Scientist: The target is a putative bacterial toxin-antitoxin system toxin component of the PIN family: MKAVLDTSVLVSGIFWGGQPLKLLELWKKDEIDLLASESILDEYLRTIHRLAQQANRLDLYRAWALMLPSRLRLVTVKKSFKLCRDHDDDMFIDCAISGKAHYIVTGDRDLLVLKQVMSVRIADVKNFLLLI

The starting nanobody, numbered sequentially along its chain, is: QVKLQQSGGGLVQPGGSLRLSCAASESIENINVVGWYRQAPGNQRELVATIISEDLINYADSVKGRFTISRDNAKNTVYLQMNNLEPGDTAVYYCNLQRLISSRRTAEYWGQGTQVTVSS

This is the structural model for those sequences.
């Protein structure tokens, strides 16, 4: 099972726990593969750094900055499809298509209303965890 | 757009307590970071406390052990409990709420400010 996470899902698992944390635990056990482009990885790291800095927990940022590049399946994106109303979200679609992901996992309603793009399904965390 | 209404300030004697409230016009379940800041006359605004989660809380050294930040999602309200107040705590206090939309988009909301005065 290959998936692309939007940034809010990843950081929710890191900082808030809950269902997003359960998804990250499956990934750490190699039960799912998480795909990311260079642009997505950069957004992950910047967002984690900002939150960790606000909590005075840069140790948390450093741990994730070491792990993410080594554990994510990095994807080279060749084409942007420009499908989203918010073009900042196009990178998740572009990565998922280029990497042949099965899912994009997101809480963003603008992505969720698409339901599917080509062979890639779009689901929230709760529904994704029910399907696997 | 989230609008914030602050209350709970006032005049208090040294050693006293106040609880600041910051009520939001909408649900705060989507709020990722809550902060309290203060500004005394002639000074820059400084961080007092931040909370991301129950395990990720930061306090300025000057308020550690005396102040407690919290949030109540059911009431859409964030709090700063201030105990053992000192004259140096005299300032206008501001609440700040942040919602992460993406790495490039953060919605940020500020309260109007609440005066706290600590004097005998």
């Amino acid at each position: 099972m290959k998936a692309v996470l939007d940034t809010s899902v990843l950081v929710s698992g890191i900082f808030w726990g809950g269902q997003p944390l359960k998804l990250l635990e499956l990934w750490k056990k190699d039960e799912i593969d998480l795909l990311a482009s260079e642009s997505i990885l950069d957004e992950y790291l910047r967002t984690i750094h900002r939150l960790a800095q606000q909590a005075n927990r840069l140790d948390l940022y450093r741990a994730w900055a070491l792990m993410l590049p080594s554990r994510l399946r990095l994807v080279t994106v060749k084409k942007s499809f420009k499908l989203c109303r918010d073009h900042d979200d196009d990178m998740f679609i572009d990565c998922a298509i280029s990497g042949k992901a099965h899912y994009i996992v997101t809480g963003d309603r603008d992505l969720l209303v698409l339901k599917q793009v080509m062979s890639v399904r779009i689901a929230d965390v709760k529904n994704f965890l029910l399907l696997i | 757009q989230v609008k914030l209404q602050q209350s709970g300030g006032g005049l208090v004697q040294p050693g006293g307590s106040l609880r600041l409230s910051c009520a939001a016009s909408e649900s705060i379940e989507n709020i990722n970071v809550v902060g309290w800041y203060r500004q005394a006359p002639g000074n820059q605004r400084e961080l007092v406390a931040t909370i991301i989660s129950e395990d990720l809380i930061n306090y300025a050294d000057s308020v550690k052990g005396r102040f407690t930040i919290s949030r109540d999602n059911a009431k859409n309200t964030v709090y700063l409990q201030m105990n053992n107040l000192e004259p140096g705590d005299t300032a206008v206090y501001y609440c700040n709420l942040q919602r992460l939309i993406s790495s490039r988009r953060t919605a940020e909301y500020w309260g109007q400010g609440t005066q706290v005065t600590v004097s005998s």

Colleague: However plausible they seem, the structures and binding effects here are all predictions, not measurements.

Scientist: Explain how the binder substitutions S53E, I57F and L100H change binding.

Colleague: They erode predicted binding severely. Binder S53 originally hydrogen-bonds to the backbone of target F15, while binder I57 and L100 only graze target A55 and R50. The mutant cannot be placed reliably, so its contacts offer no explanation. The starting design remains the running best.

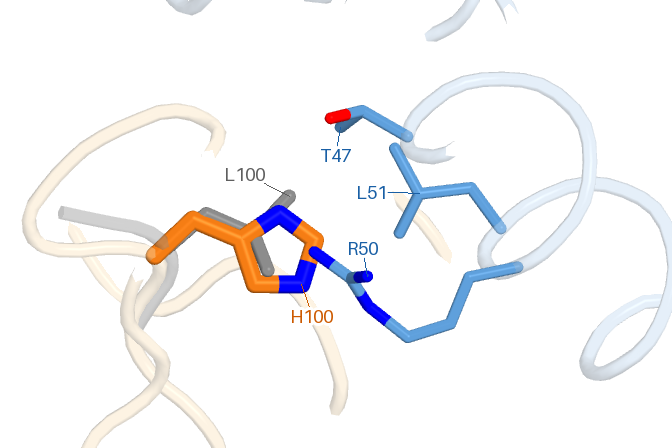
L100H, laid onto the earlier pose, with the old side chain gray, the new one orange, and target T47, R50 and L51 blue. The close-ups each come from a single predicted structure, whose polar contacts are dashed; the discussion ignores those that don't recur across predictions.

Scientist: Would I52Y strengthen the binder's grip?

Colleague: No, it weakens the predicted grip and is dropped. In CDR2, I52 rests against target F15 and makes a backbone hydrogen bond to target W16. With tyrosine there, the binding position is uncertain, leaving the cause unclear.

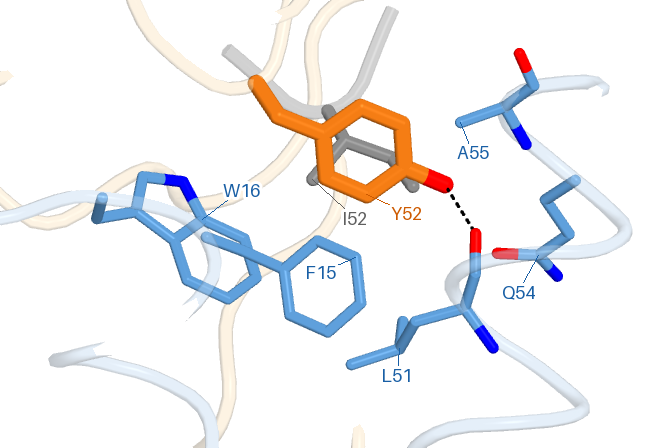
I52Y beside target F15, W16, L51, Q54 and A55.

Scientist: And I31A: good idea or bad idea for binding?

Colleague: Good idea; predicted affinity rises. In CDR1, I31 brushes target W16, and alanine lightly touches target S12 and W16. Elsewhere, binder S103 stops packing against target E43. These contacts don't explain the gain, but I31A enters the running best.

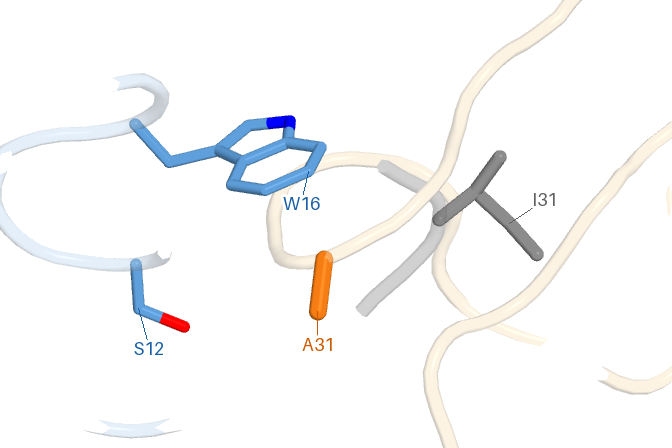
I31A near target S12 and W16, with the old binder laid onto the new pose.

Scientist: How do N30D, N32Q and R104F look together?

Colleague: Poor; modelled binding deteriorates sharply, and none is kept. Binder R104 forms salt bridges with target E43 and D88. Phenylalanine lies against both and target M91, but cannot pair with their charges. Binder Q32 trades a backbone hydrogen bond to target W16 for packing, and binder D30 has no lasting contact. The lost polar interactions may matter, though no substitution is isolated.

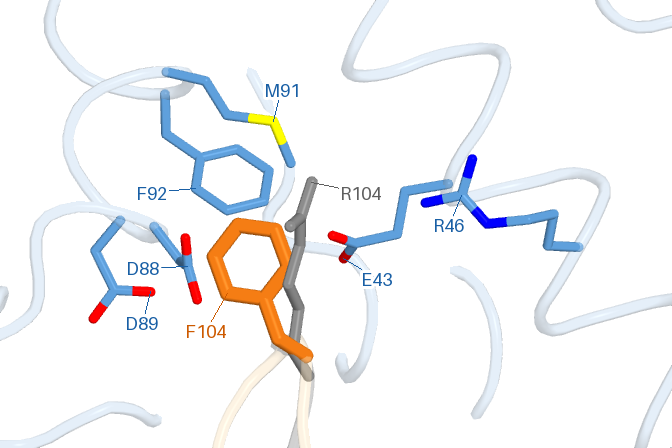
R104F among target E43, R46, D88 and M91.

Scientist: Briefly, how do N32T and L56F change binding?

Colleague: They boost predicted binding, and both join the running best. Binder T32 keeps the backbone hydrogen bond to target W16. In CDR2, F56 retains leucine's contacts with target F15, A55 and R57 and also reaches target L60. The ring plausibly covers this largely hydrophobic patch better, although threonine may contribute too.

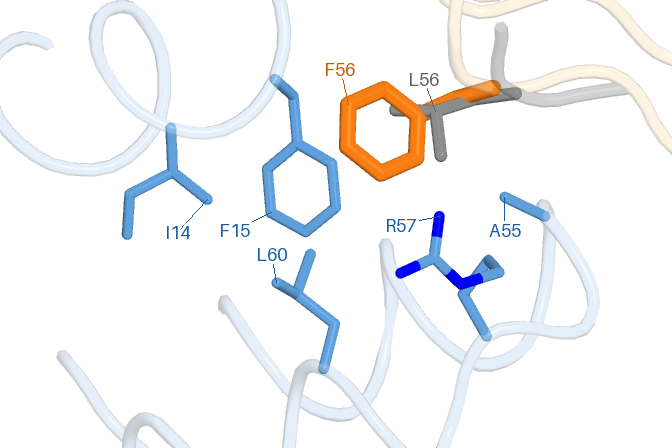
L56F with target I14, F15, A55, R57 and L60.

Scientist: Would R104K tighten the hold on the target?

Colleague: No, computed binding stays roughly where it is, so arginine stays. Lysine at this CDR3 position keeps the salt bridge to target D88 but only packs against target E43, and both side chains sit near the positive target R46. Binder S53 gains contact with target W16. Either positive side chain seems adequate here.

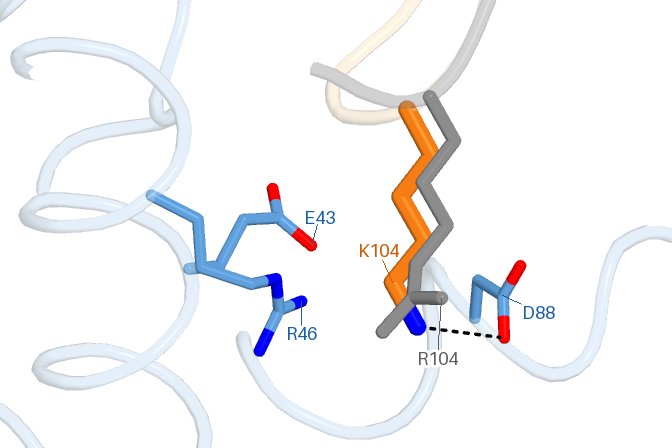
R104K near target E43, R46 and D88.

Scientist: N58G, L100M and R104L: good idea or bad?

Colleague: Bad idea; predicted binding drops steeply, and the running best stands. Binder N58 lies against target A55 and N56, binder L100 skims target V11, and binder R104 pairs with target E43 and D88. Glycine removes a side chain and leucine removes a charge. Either could hurt, but there is no dependable pose to check.

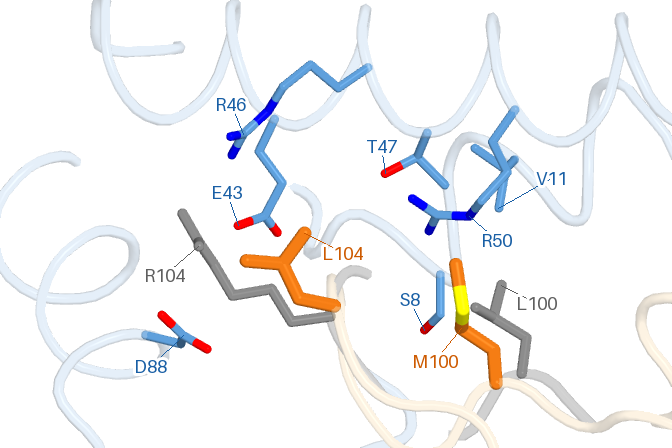
R104L and L100M, laid onto the earlier pose, near target V11, E43, R50 and D88.

Scientist: How does I52Y look alongside Q98E?

Colleague: Poor; expected binding is far weaker, so neither is adopted. Binder Y52 keeps isoleucine's contacts, adds packing against target A55, and hydrogen-bonds to target Q54 and the L51 backbone. But binder E98 loses glutamine's hydrogen bond to target Q54, and binder N58 leaves target N56. A poorly paired charge at 98 might be costly, though I52Y is also unfavorable alone.

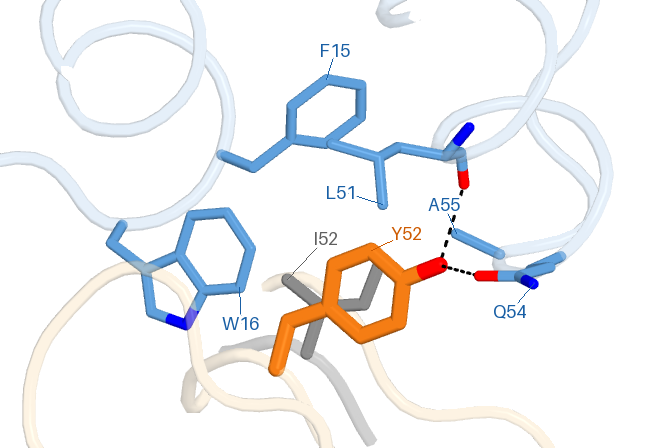
I52Y among target F15, W16, L51, Q54 and A55.

Scientist: What do F56M, Q98T and S103N do?

Colleague: They greatly erode modelled binding and are discarded. Binder M56 touches the same residues as phenylalanine, but binder T98 loses the hydrogen bond to target Q54. Binder N103 bonds to target D89 instead of E43 and contacts target D6. Binder V33, S53 and N58 also lose interactions with target W16, F15 and A55, respectively, suggesting widespread disruption.

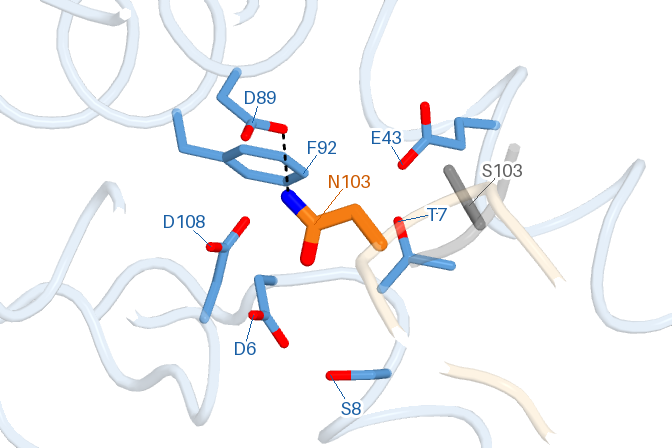
S103N near target D6, E43 and D89.

Scientist: Would T50A with F56W strengthen the grip?

Colleague: No, the predicted grip is much weaker, and both are left behind. Alanine lacks the hydroxyl with which binder T50 bonds to the backbone of target Q54. Tryptophan may be too bulky for the patch around target F15 and L60. Without a trustworthy pose, both explanations are tentative.

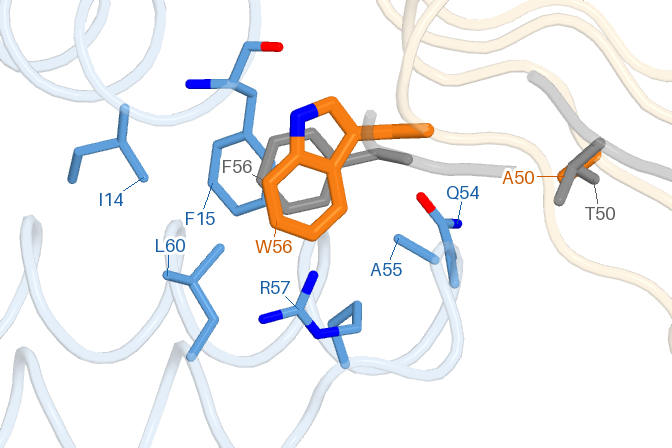
F56W and T50A with target F15, Q54, A55, R57 and L60.

Scientist: Is F56V with R104W a good or bad idea?

Colleague: Bad; computed affinity falls heavily, leaving the running best unchanged. Valine has less reach toward target L60, and tryptophan cannot form salt bridges with target E43 and D88. Those are possible causes only, since the mutant's placement is unresolved.

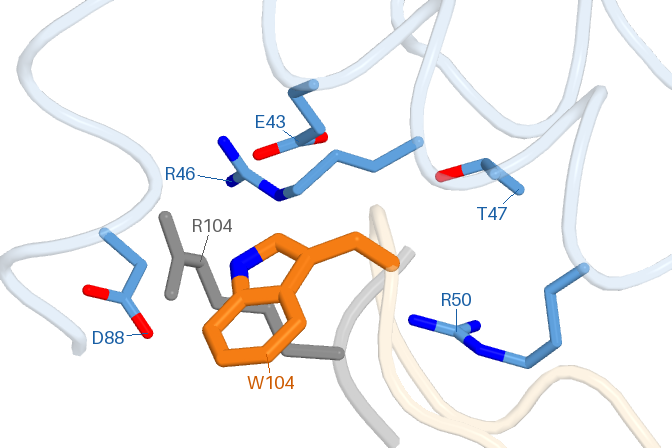
R104W beside target E43, R46, R50 and D88.

Scientist: How do T32L and F56S look for binding?

Colleague: Poor; predicted binding deteriorates badly, so neither carries forward. Binder T32 bonds to target W16 through its backbone, which leucine could in principle still do. Serine removes the ring covering target F15 and L60, a likely cost, but no reliable complex emerges to separate the effects.

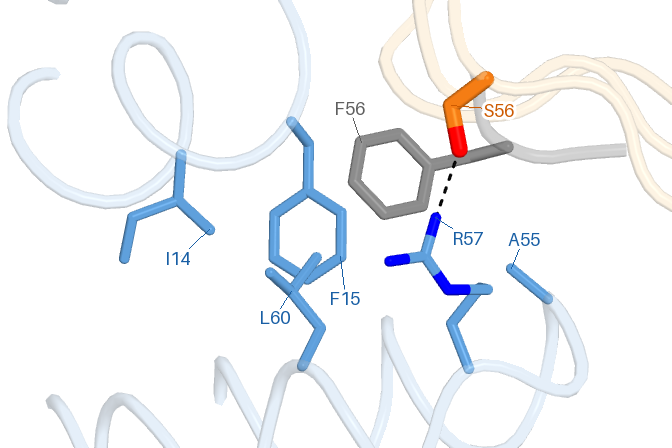
F56S near target F15, A55, R57 and L60.

Scientist: Tell me briefly how N30M, I52Y and L100I change binding.

Colleague: They boost predicted binding, and all three enter the running best. Binder N30 has no stable contact, whereas methionine nestles against target V9, S12 and P20. Binder Y52 retains packing against target F15, W16 and L51, adding target A55 and a hydrogen bond to the L51 backbone. Binder I100 also meets target L51, where leucine only skims target V11.

The pose shifts, too. Binder A31 gains contacts with target S8 and S12, and binder S53 with target W16. Binder F56 leaves target A55, and binder N58 leaves target A55 and N56. Since I52Y fares badly in earlier mutants, its value seems to depend on the surrounding residues.

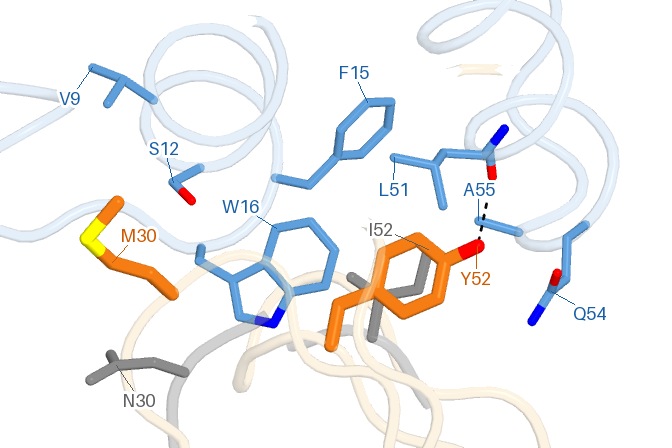
I52Y and N30M with target V9, S12, F15, W16, L51 and A55.

Scientist: Would S53Y and S102R give a firmer grip?

Colleague: No, the modelled grip weakens greatly, and both serines stay. Binder S53 bonds to the backbone of target F15 and touches target W16, while the backbone of binder S102 bonds to target R50. Large side chains might crowd these close approaches, but the mutant has no credible pose to confirm it.

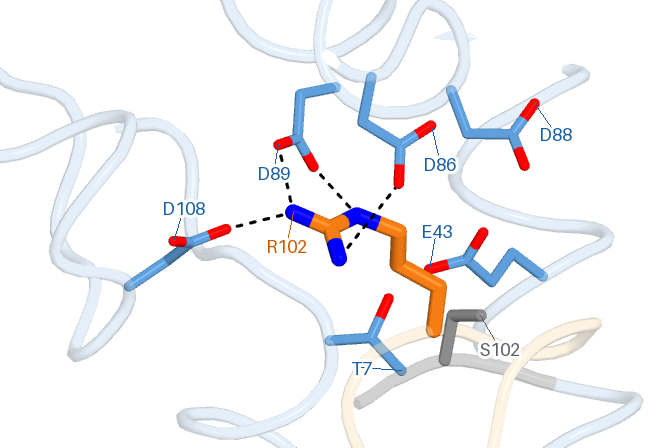
S102R among target E43, D86, D88 and D89.

Scientist: A31W, T32W and F56W: good idea or bad?

Colleague: Bad idea; expected affinity plunges, and none is retained. Binder A31 and T32 make backbone hydrogen bonds to target S12 and W16, and binder F56 fits against target F15, R57 and L60. Three tryptophans may overfill this surface, although where the mutant sits is uncertain.

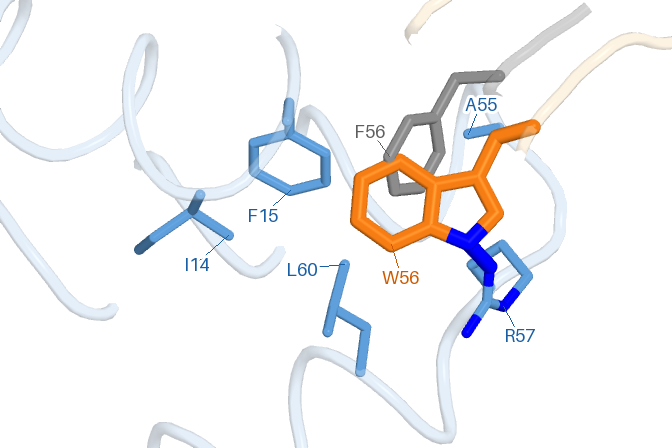
F56W beside target I14, F15, A55, R57 and L60.

Scientist: How does the mutant with T32M, S103W and T106Y look?

Colleague: Unremarkable, with predicted binding essentially unchanged, so the running best stands. Binder M32 preserves the backbone bond to target W16. Binder W103 gives up serine's hydrogen bonds to target E43 and R46, but packs against target E43, R46 and T47, with backbone bonds to target T47 and R50. Binder Y106 contacts target R50 without threonine's hydrogen bond, and binder S102 swaps its bond to target R50 for contact with E43. Added packing may offset the lost bonds.

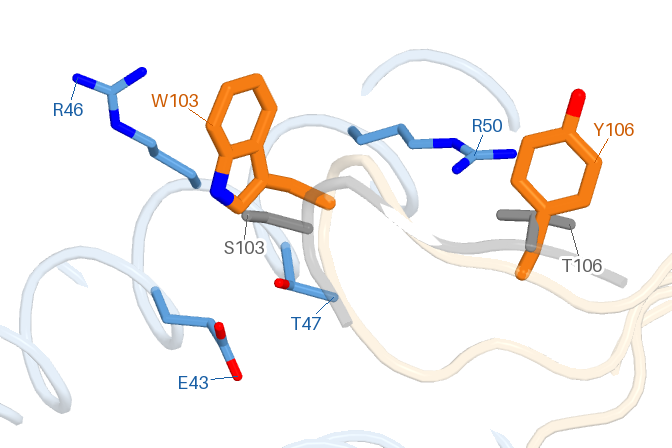
S103W and T106Y with target E43, R46, T47 and R50.

Scientist: Explain briefly what Y52S does to binding.

Colleague: It erodes computed binding severely, so tyrosine stays. Serine still touches target W16 and keeps the backbone bond there, but loses target F15, L51 and A55. The pose shifts, and binder M30 comes away from target V9, S12 and P20. Binder R104 gains a salt bridge to target E43 and contact with target M91, apparently too little compensation. The ring seems to anchor this arrangement.

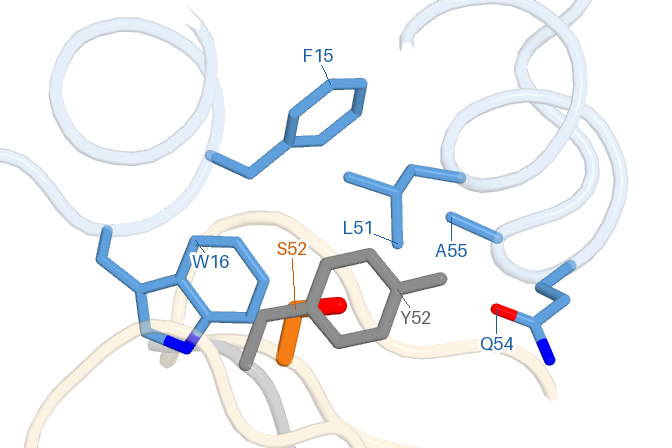
Y52S near target F15, W16, L51, Q54 and A55.

Scientist: Which design comes out best overall?

Colleague: The one carrying N30M, I31A, N32T, I52Y, L56F and L100I. It is predicted to bind far better than the start, with a confidently modelled interface. Its sequence is: QVKLQQSGGGLVQPGGSLRLSCAASESIEMATVVGWYRQAPGNQRELVATIYSEDFINYADSVKGRFTISRDNAKNTVYLQMNNLEPGDTAVYYCNLQRIISSRRTAEYWGQGTQVTVSS

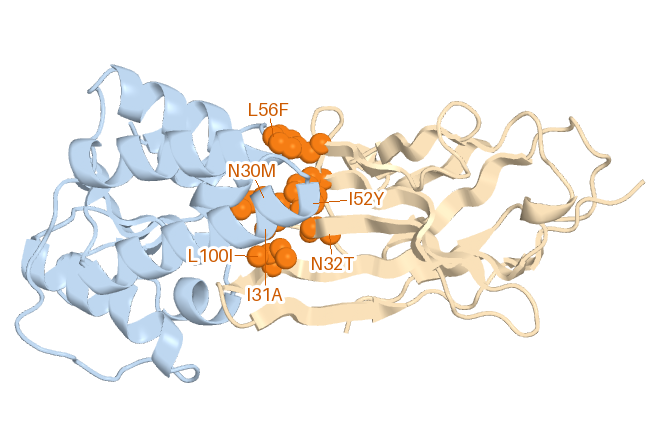
The final complex, with the target pale blue, the binder pale orange, and side chains that differ from the start as orange spheres.

Scientist: What does this target want from a binder?

Colleague: The predictions favor hydrophobic coverage around target F15, W16, L51 and L60, supplied by binder Y52 and F56 with V33 and I100. Tyrosine at 52 is favored only in the company of binder I100 and M30, which reaches target V9 and P20. Small residues at binder 31 and 53 suit the close hydrogen bonds to target S12 and F15. Binder 32 bonds through its backbone and appears to accept threonine or methionine.

In CDR3, they favor positive side chains at 104 and 105, facing the acidic patch of target D86, D88 and D89. Binder S102, S103 and T106 add hydrogen bonds along the target helix from E43 to R50, though aromatics at 103 and 106 are tolerated together.

They argue most directly against shrinking binder 52 to serine. Mutants that remove the charge at binder 104, replace F56 or Q98, or put bulky residues at 31, 53 or 102 also fare poorly, but that evidence comes mostly from combined substitutions, so each individual warning is less certain.